The target is a RidA family protein.

Target sequence: MRRLIGSGAPWEAQVGYSRAVRVGNVVQVAGTTATVNGAVVGVNDAYEQTRVALEIIRAALEDAGARLEDVVRTRMFVTDIARWEEVGRAHGEVFGDIRPAATMVQVAGLIDPAHLVEIEAEAIVS

Starting binder sequence: GLKLGETIKKKYNGAEFTLDLNSQGYYRVVLLARKNEEKAKEVFEILKKEFKDYIDEELTYFVLGYAVFYVKDEEIARKLYERQVELYKKIVQ

The predicted pose of the binder on its target:
């Protein structure tokens, strides 16, 4: 069964995407930034933006009936790879015992110039 | 004083309270209460008003039981941290 998990964000309807999609025991969480009520939080703070994005991902996983412990893959798209340690520290605080397969790469830009990181995640519920 | 990379941390009743300094010179005063989001929001709104003259309102935010205050002054940040612990304990009782 295919379930769409929404967040109520206006971009979901306009662009045609979901916060997360669950098919069977697999959950795909859409690319997530540190955006709260339409505004970027943690401005110029790559650690904080990562921490917030991961908290939003955790909530989306819970809405899909999954947990952080079910995460098998993360991908982190950053605007400044030189700041990888800030991003990696926040990721490690969340996933230190879970240890999903992870990717971090620099991209030319994210939708808002203040976005320092965007994260997607995949979970497999056992 | 509190140095970059140092974190003051306390836990109470499933909530975490932290105080640290970021690379931009802001002290972050944090409450994370995933299982008590409504109470955390109440604490956040009270303290946002109480410390209005000292916090950076543009940077300060709340999401999903995660409350973050940005403060430039370390003494105020420590006061806010202790006040947040005290108020949260009262409100969840």
């Amino acid at each position: 069964m295919r379930r769409l998990i929404g967040s109520g964000a206006p971009w979901e309807a306009q662009v045609g995407y979901s916060r997360a999609v669950r098919v069977g025991n697999v959950v795909q969480v859409a690319g997530t930034t540190a955006t709260v009520n339409g505004a970027v939080v943690g401005v110029n703070d790559a650690y904080e933006q990562t921490r917030v994005a991961l908290e939003i991902i955790r909530a989306a996983l819970e809405d899909a009936g999954a947990r952080l412990e079910d995460v098998v893959r993360t991908r982190m798209f950053v605007t400044d790879i030189a700041r990888w340690e800030e991003v990696g520290r926040a990721h490690g605080e969340v996933f230190g015992d879970i240890r999903p397969a992870a990717t971090m790469v620099q991209v030319a830009g994210l939708i808002d110039p203040a976005h320092l990181v965007e994260i997607e995640a995949e979970a497999i519920v056992s | 004083g509190l140095k970059l990379g140092e974190t003051i941390k306390k836990k109470y009743n499933g909530a975490e309270f932290t105080l640290d300094l970021n690379s931009q010179g802001y002290y972050r005063v944090v409450l994370l209460a995933r299982k008590n989001e409504e109470k955390a929001k109440e604490v956040f709104e009270i303290l946002k008003k109480e410390f209005k003259d000292y916090i950076d309102e543009e940077l300060t935010y709340f999401v999903l039981g995660y409350a973050v205050f940005y403060v430039k002054d370390e003494e105020i940040a420590r006061k806010l941290y202790e006040r947040q612990v005290e108020l949260y304990k009262k409100i969840v009782q």

All structures are computed models of binder and target together, and the binding outcomes are predictions drawn from them, not measurements.

## Variant 1: N22H

What happens when histidine replaces asparagine on the binder's second strand?

Prediction: N22H is strongly disfavored by the calculation. Binder N22 hydrogen-bonds to target D45, whereas the variant cannot be placed reliably on the target. The larger ring may not fit where the amide does. The starting design remains the running best.

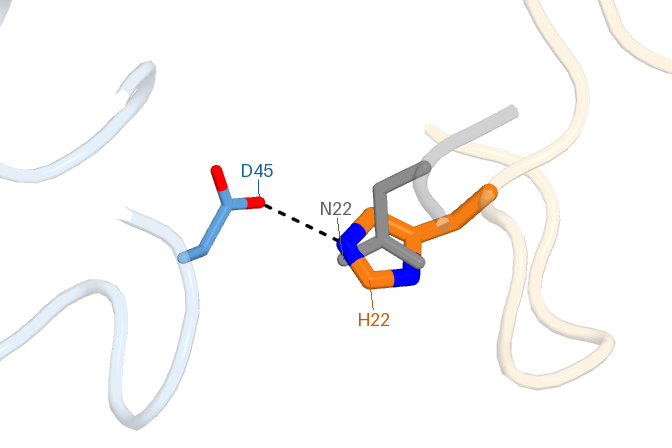
N22H beside target D45, with the old side chain in gray, the new one in orange and target residues in blue. The close-ups each come from a single predicted structure, whose polar contacts are dashed; only those that persist from model to model count as bonds in the text.

## Variant 2: Y66R

How does arginine compare with tyrosine on the binder's fifth strand?

Prediction: Y66R is predicted to bind far better. The tyrosine hydrogen-bonds to target E48 and rests against E48, R51 and V52. Arginine forms a salt bridge with E48, while binder R28 gives up its own bridge to that residue. Binder V63 also gains contact with target V52, and binder Y70 settles against target D45. The new charge pairing plausibly outweighs repulsion from nearby target R51. This variant becomes the running best.

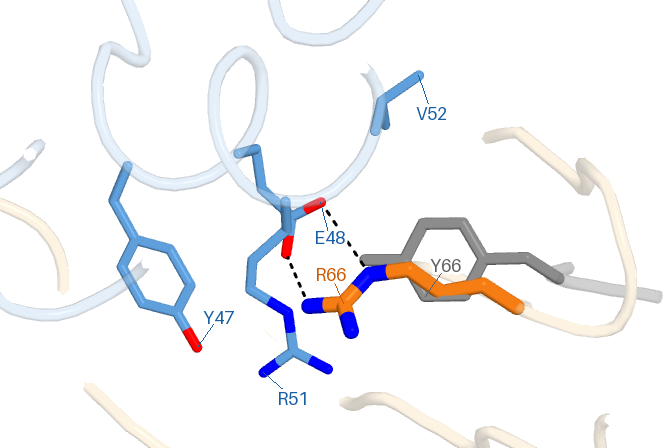
Y66R with target Y47, E48, R51 and V52.

## Variant 3: L64Q

What does glutamine do in place of a binder loop leucine?

Prediction: L64Q is predicted to impair binding severely. Leucine lies against E55, I56 and A59 on a target helix, and glutamine keeps only the E55 contact. A polar amide is probably a poor partner for the nonpolar I56 and A59. Leucine stays.

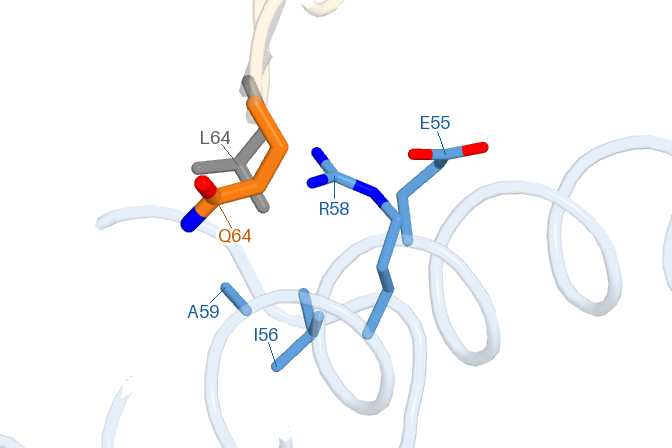
L64Q with target E55, I56, R58 and A59.

## Variant 4: R34W

How does tryptophan fare in place of a binder loop arginine?

Prediction: The calculation disfavors R34W. Arginine forms a salt bridge with target E55, although it sits near the positive R51 and R58. Tryptophan loses the bridge, still touches target R58 and reaches E62. Relief from charge repulsion is apparently not enough to make this swap worthwhile, and it is dropped.

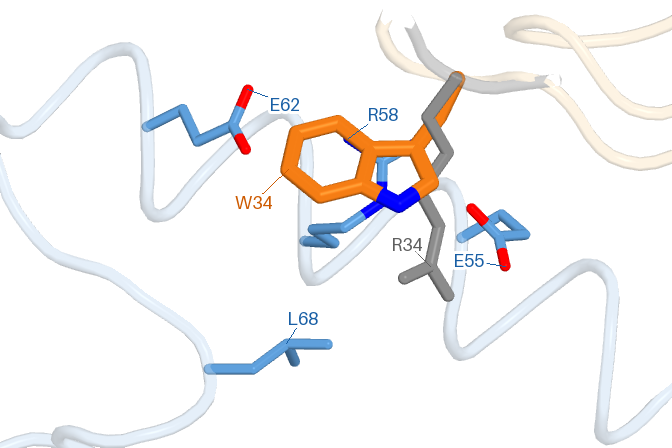
R34W with target E55, R58, E62 and L68.

## Variant 5: L32F

What follows from exchanging leucine for phenylalanine on the binder's third strand?

Prediction: L32F is predicted to improve binding. Leucine only grazes target R51 and E55, while phenylalanine sits against E55. The ring probably fills space that leucine leaves open. Binder R34 also ceases to lie near the like-charged target R51, though binder L64 loses contact with target A59. L32F joins Y66R in the running best.

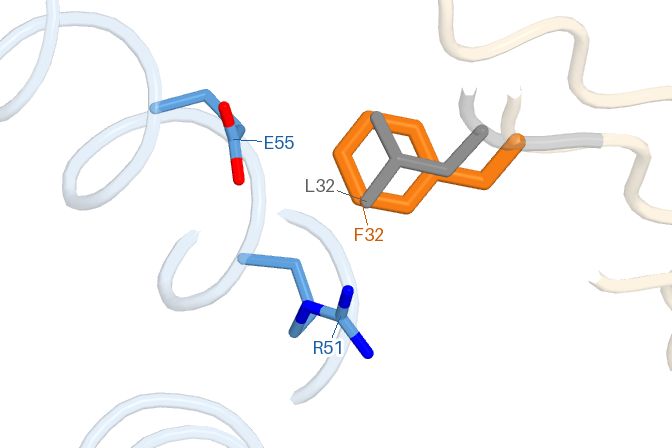
L32F with target R51 and E55.

## Variant 6: T60N/Q84M

What comes of changing a binder loop threonine to asparagine and a second-helix glutamine to methionine?

Prediction: T60N/Q84M is favored by the calculation. Neither position touches the target consistently, before or after, so the contacts do not explain the gain. Neither mutation can be credited separately, and both enter the running best.

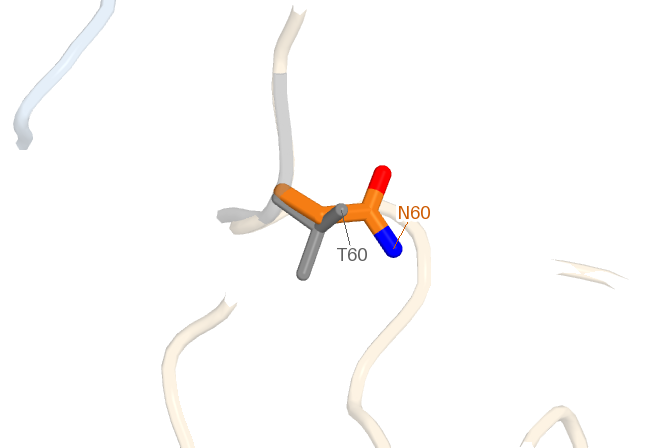
T60N, with no target residue near enough to be drawn.

## Variant 7: R34Y

What is the effect of tyrosine at binder loop position 34?

Prediction: R34Y is predicted to bind worse than the running best. The salt bridge to target E55 disappears, and tyrosine leans on target R58 and E62, hydrogen-bonding to the latter. Binder L64 regains target A59. Together with the tryptophan result, this suggests that aromatic rings suit the position poorly even when they find new contacts. Arginine is retained.

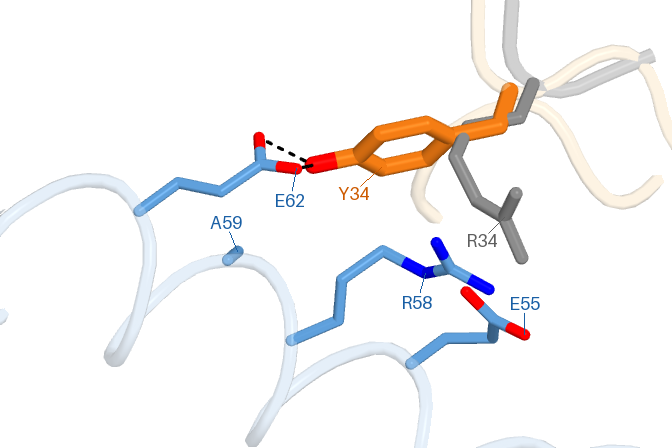
R34Y with target E55, R58, A59 and E62.

## Variant 8: L64D

How does the design respond to aspartate at binder loop position 64?

Prediction: The calculation strongly disfavors L64D. Leucine covers target E55 and I56, but the variant yields no dependable bound arrangement. A likely reason is that aspartate removes nonpolar surface and brings a negative charge toward E55. The running best is unchanged.

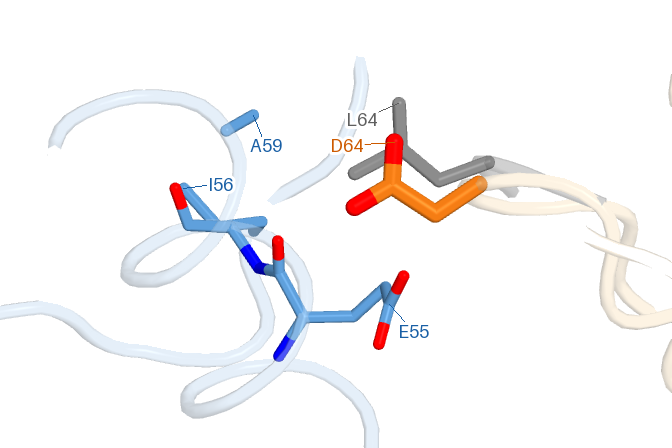
L64D laid onto the earlier design's pose, with target E55, I56 and A59.

## Variant 9: N22K/L64N

What if the binder takes lysine at strand position 22 and asparagine at loop position 64?

Prediction: Much worse binding is predicted for N22K/L64N. Lysine touches target D45 without the original hydrogen bond. Asparagine at 64 bonds to the backbone of target E55 but gives up leucine's packing against E55 and I56. Binder S23 also loses a hydrogen bond to target E86, and binder Q24 parts from target N44. Either mutation could be responsible, although the result fits the other polar replacements of L64. Neither is kept.

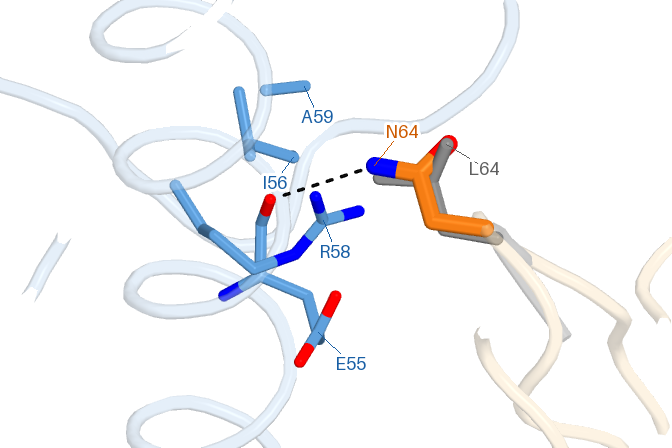
L64N with target E55, I56, R58 and A59.

## Variant 10: R28H

How does histidine compare with arginine on the binder's third strand?

Prediction: R28H is predicted to impair binding greatly. Arginine forms a salt bridge with target D45 and lies against Y47. Histidine keeps the Y47 contact and hydrogen-bonds to target E48, but no longer reaches D45. Binder R34 meanwhile switches its salt bridge from target E55 to E62. A long, positive side chain seems valuable at 28 despite the nearby target R89, and arginine stays.

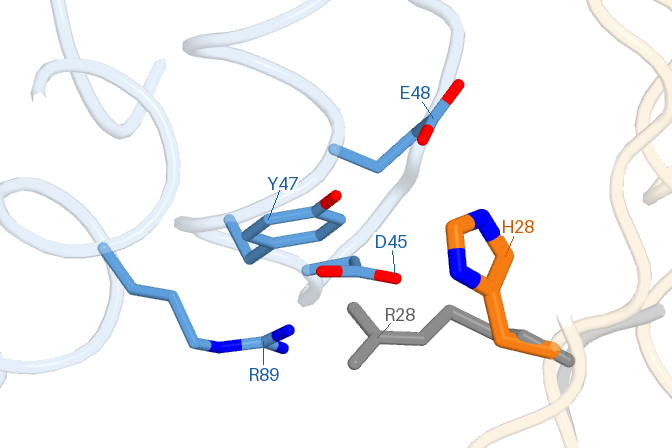
R28H with target D45, Y47, E48 and R89.

## Variant 11: V63F

What happens when valine on the binder's fourth strand becomes phenylalanine?

Prediction: V63F is disfavored by the calculation. Phenylalanine preserves valine's contacts with target V36 and V52 and extends to I56. However, binder L64 loses its own contact with I56, and binder Y61 loses target G42 while gaining packing against E48. The ring may be crowding its neighbors. The running best keeps valine.

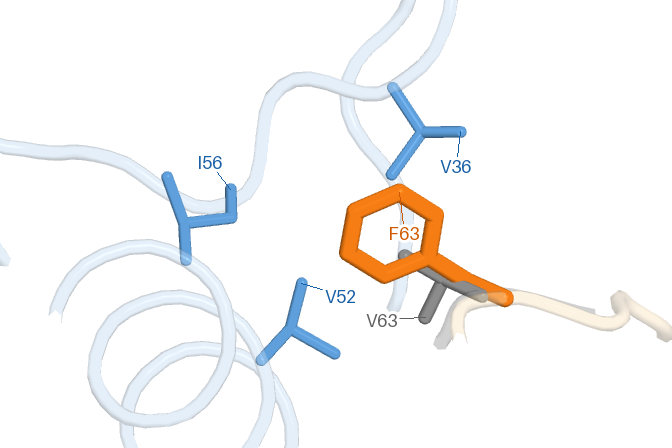
V63F with target V36, V52 and I56.

## Variant 12: Y70H

What does histidine do in place of tyrosine on the binder's fifth strand?

Prediction: Y70H is predicted to bind far worse. Tyrosine both rests on target D45 and hydrogen-bonds to it, whereas histidine only brushes target D45 and E48. The shorter side chain probably cannot span the distance that the tyrosine hydroxyl covers. The mutation is set aside.

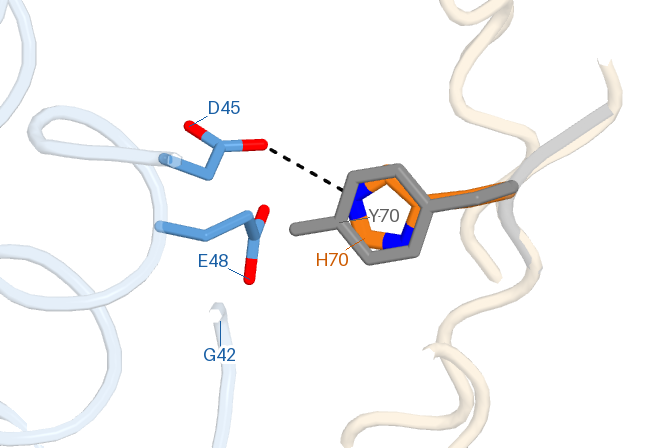
Y70H with target G42, D45 and E48.

## Variant 13: F32W

How does a larger ring fare at binder strand position 32?

Prediction: F32W is predicted to impair binding. Both rings lie against target E55 and no other contact changes, so the contacts offer no explanation. Phenylalanine may simply be a better size than either leucine or tryptophan, and it remains in place.

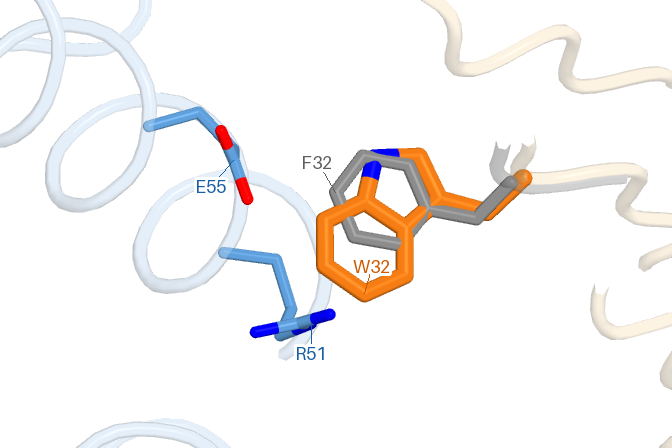
F32W with target R51 and E55.

## Variant 14: Y61L

What follows when leucine replaces tyrosine on the binder's fourth strand?

Prediction: The calculation disfavors Y61L. Tyrosine stretches across target V41, G42 and V52 and hydrogen-bonds to E48, while leucine retains only V41. Elsewhere, binder T7 gains a hydrogen bond to target R89 and binder R34 a salt bridge to target E62, but these apparently do not compensate. Tyrosine stays.

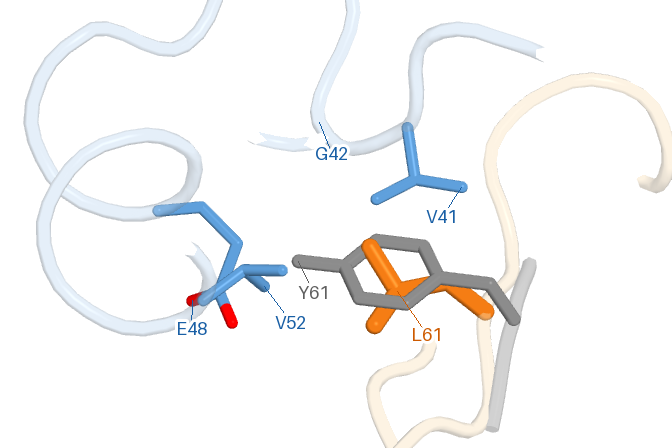
Y61L with target V41, G42, E48 and V52.

## Variant 15: R34Q

What is the effect of glutamine at binder loop position 34?

Prediction: R34Q leaves predicted binding about the same. Glutamine still touches target R58, and sheds both the salt bridge to target E55 and the like-charge pairing with R58, effects that may cancel. Losing the bridge is therefore unlikely to explain the tryptophan and tyrosine results alone; their bulk or shape is a more plausible cause. The running best keeps arginine.

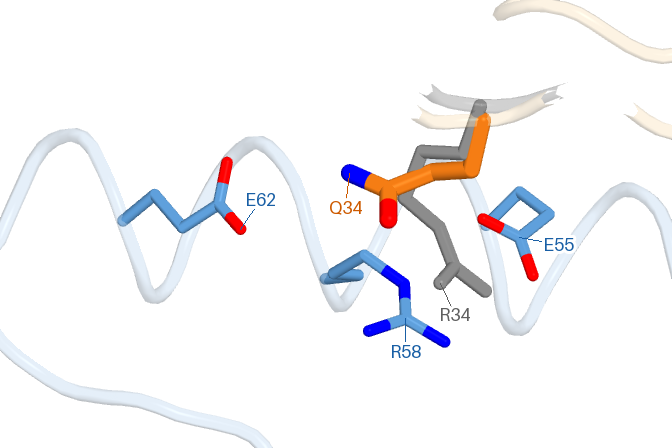
R34Q with target E55, R58 and E62.

## Variant 16: Y61T

How does threonine compare with tyrosine at binder strand position 61?

Prediction: Y61T is predicted to bind worse. Threonine, like leucine, touches only target V41, and its hydroxyl does not reproduce the bond to target E48. Binder V63 and R66 add packing against target V41 and E48, respectively, yet tyrosine's reach and broad ring seem to matter more. The mutation is not carried forward.

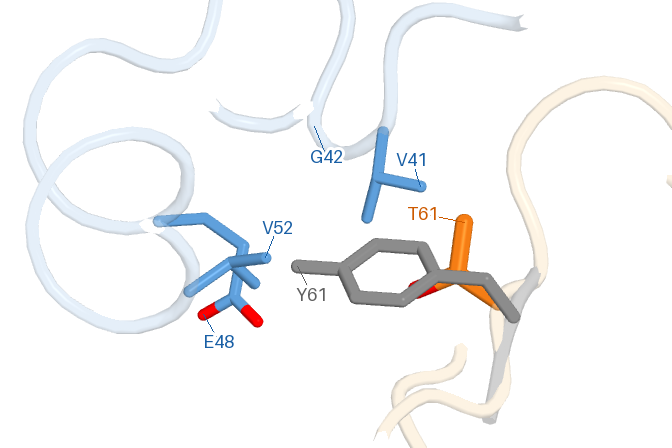
Y61T with target V41, G42, E48 and V52.

## Variant 17: D20S/Y61K

What comes of serine on the binder's second strand together with lysine on its fourth?

Prediction: D20S/Y61K is heavily disfavored by the calculation. In the running best, binder D20 forms a salt bridge with target R89, and binder Y61 engages target V41, G42, E48 and V52. The variant has no trustworthy placement, so its contacts are unknown. Disruption at either site could account for the result, and neither mutation is kept.

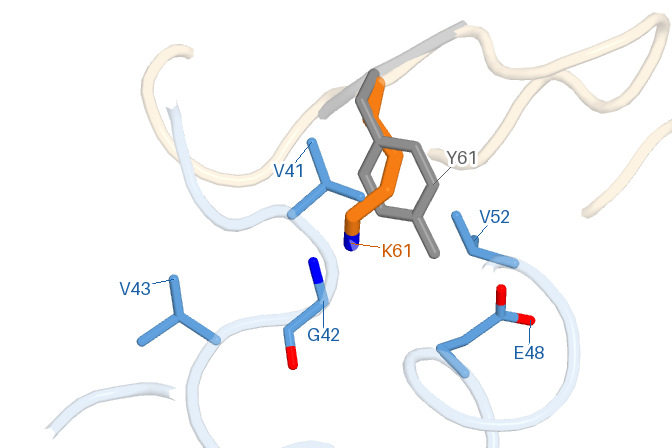
Y61K laid onto the earlier design's pose, with target V41, G42, V43, E48 and V52.

## The overall best

The best design carries L32F/T60N/Y66R/Q84M. It is predicted to bind far better than the starting design, and its interface is modeled with confidence.

Final binder sequence: GLKLGETIKKKYNGAEFTLDLNSQGYYRVVLFARKNEEKAKEVFEILKKEFKDYIDEELNYFVLGRAVFYVKDEEIARKLYERMVELYKKIVQ

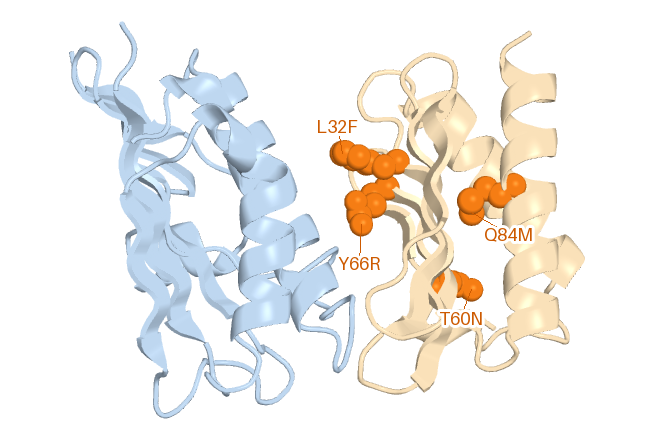
The whole final complex, with the target in pale blue, the binder in pale orange and side chains that differ from the start as orange spheres.

## What this target wants

The predictions favor a binder that meets the target's acidic D45 and E48 with hydrogen-bond donors and positive charge. Binder N22, R28 and Y70 serve D45, while binder Y61 and R66 serve E48. Reach and geometry appear important, since histidine is strongly disfavored at 22, 28 and 70.

Around these polar contacts, the calculation prefers well-sized nonpolar surfaces: tyrosine at binder position 61 against target V41 and V52, valine at 63 against target V36 and V52, leucine at 64 against target I56, and phenylalanine at 32 against target E55. Binder position 34 accepts arginine or glutamine. Binder N60 and M84 are favored as a pair, without steady target contact.

The predictions argue against polar or charged residues at binder position 64, smaller side chains at 61, aromatic rings at 34, phenylalanine at 63 and tryptophan at 32.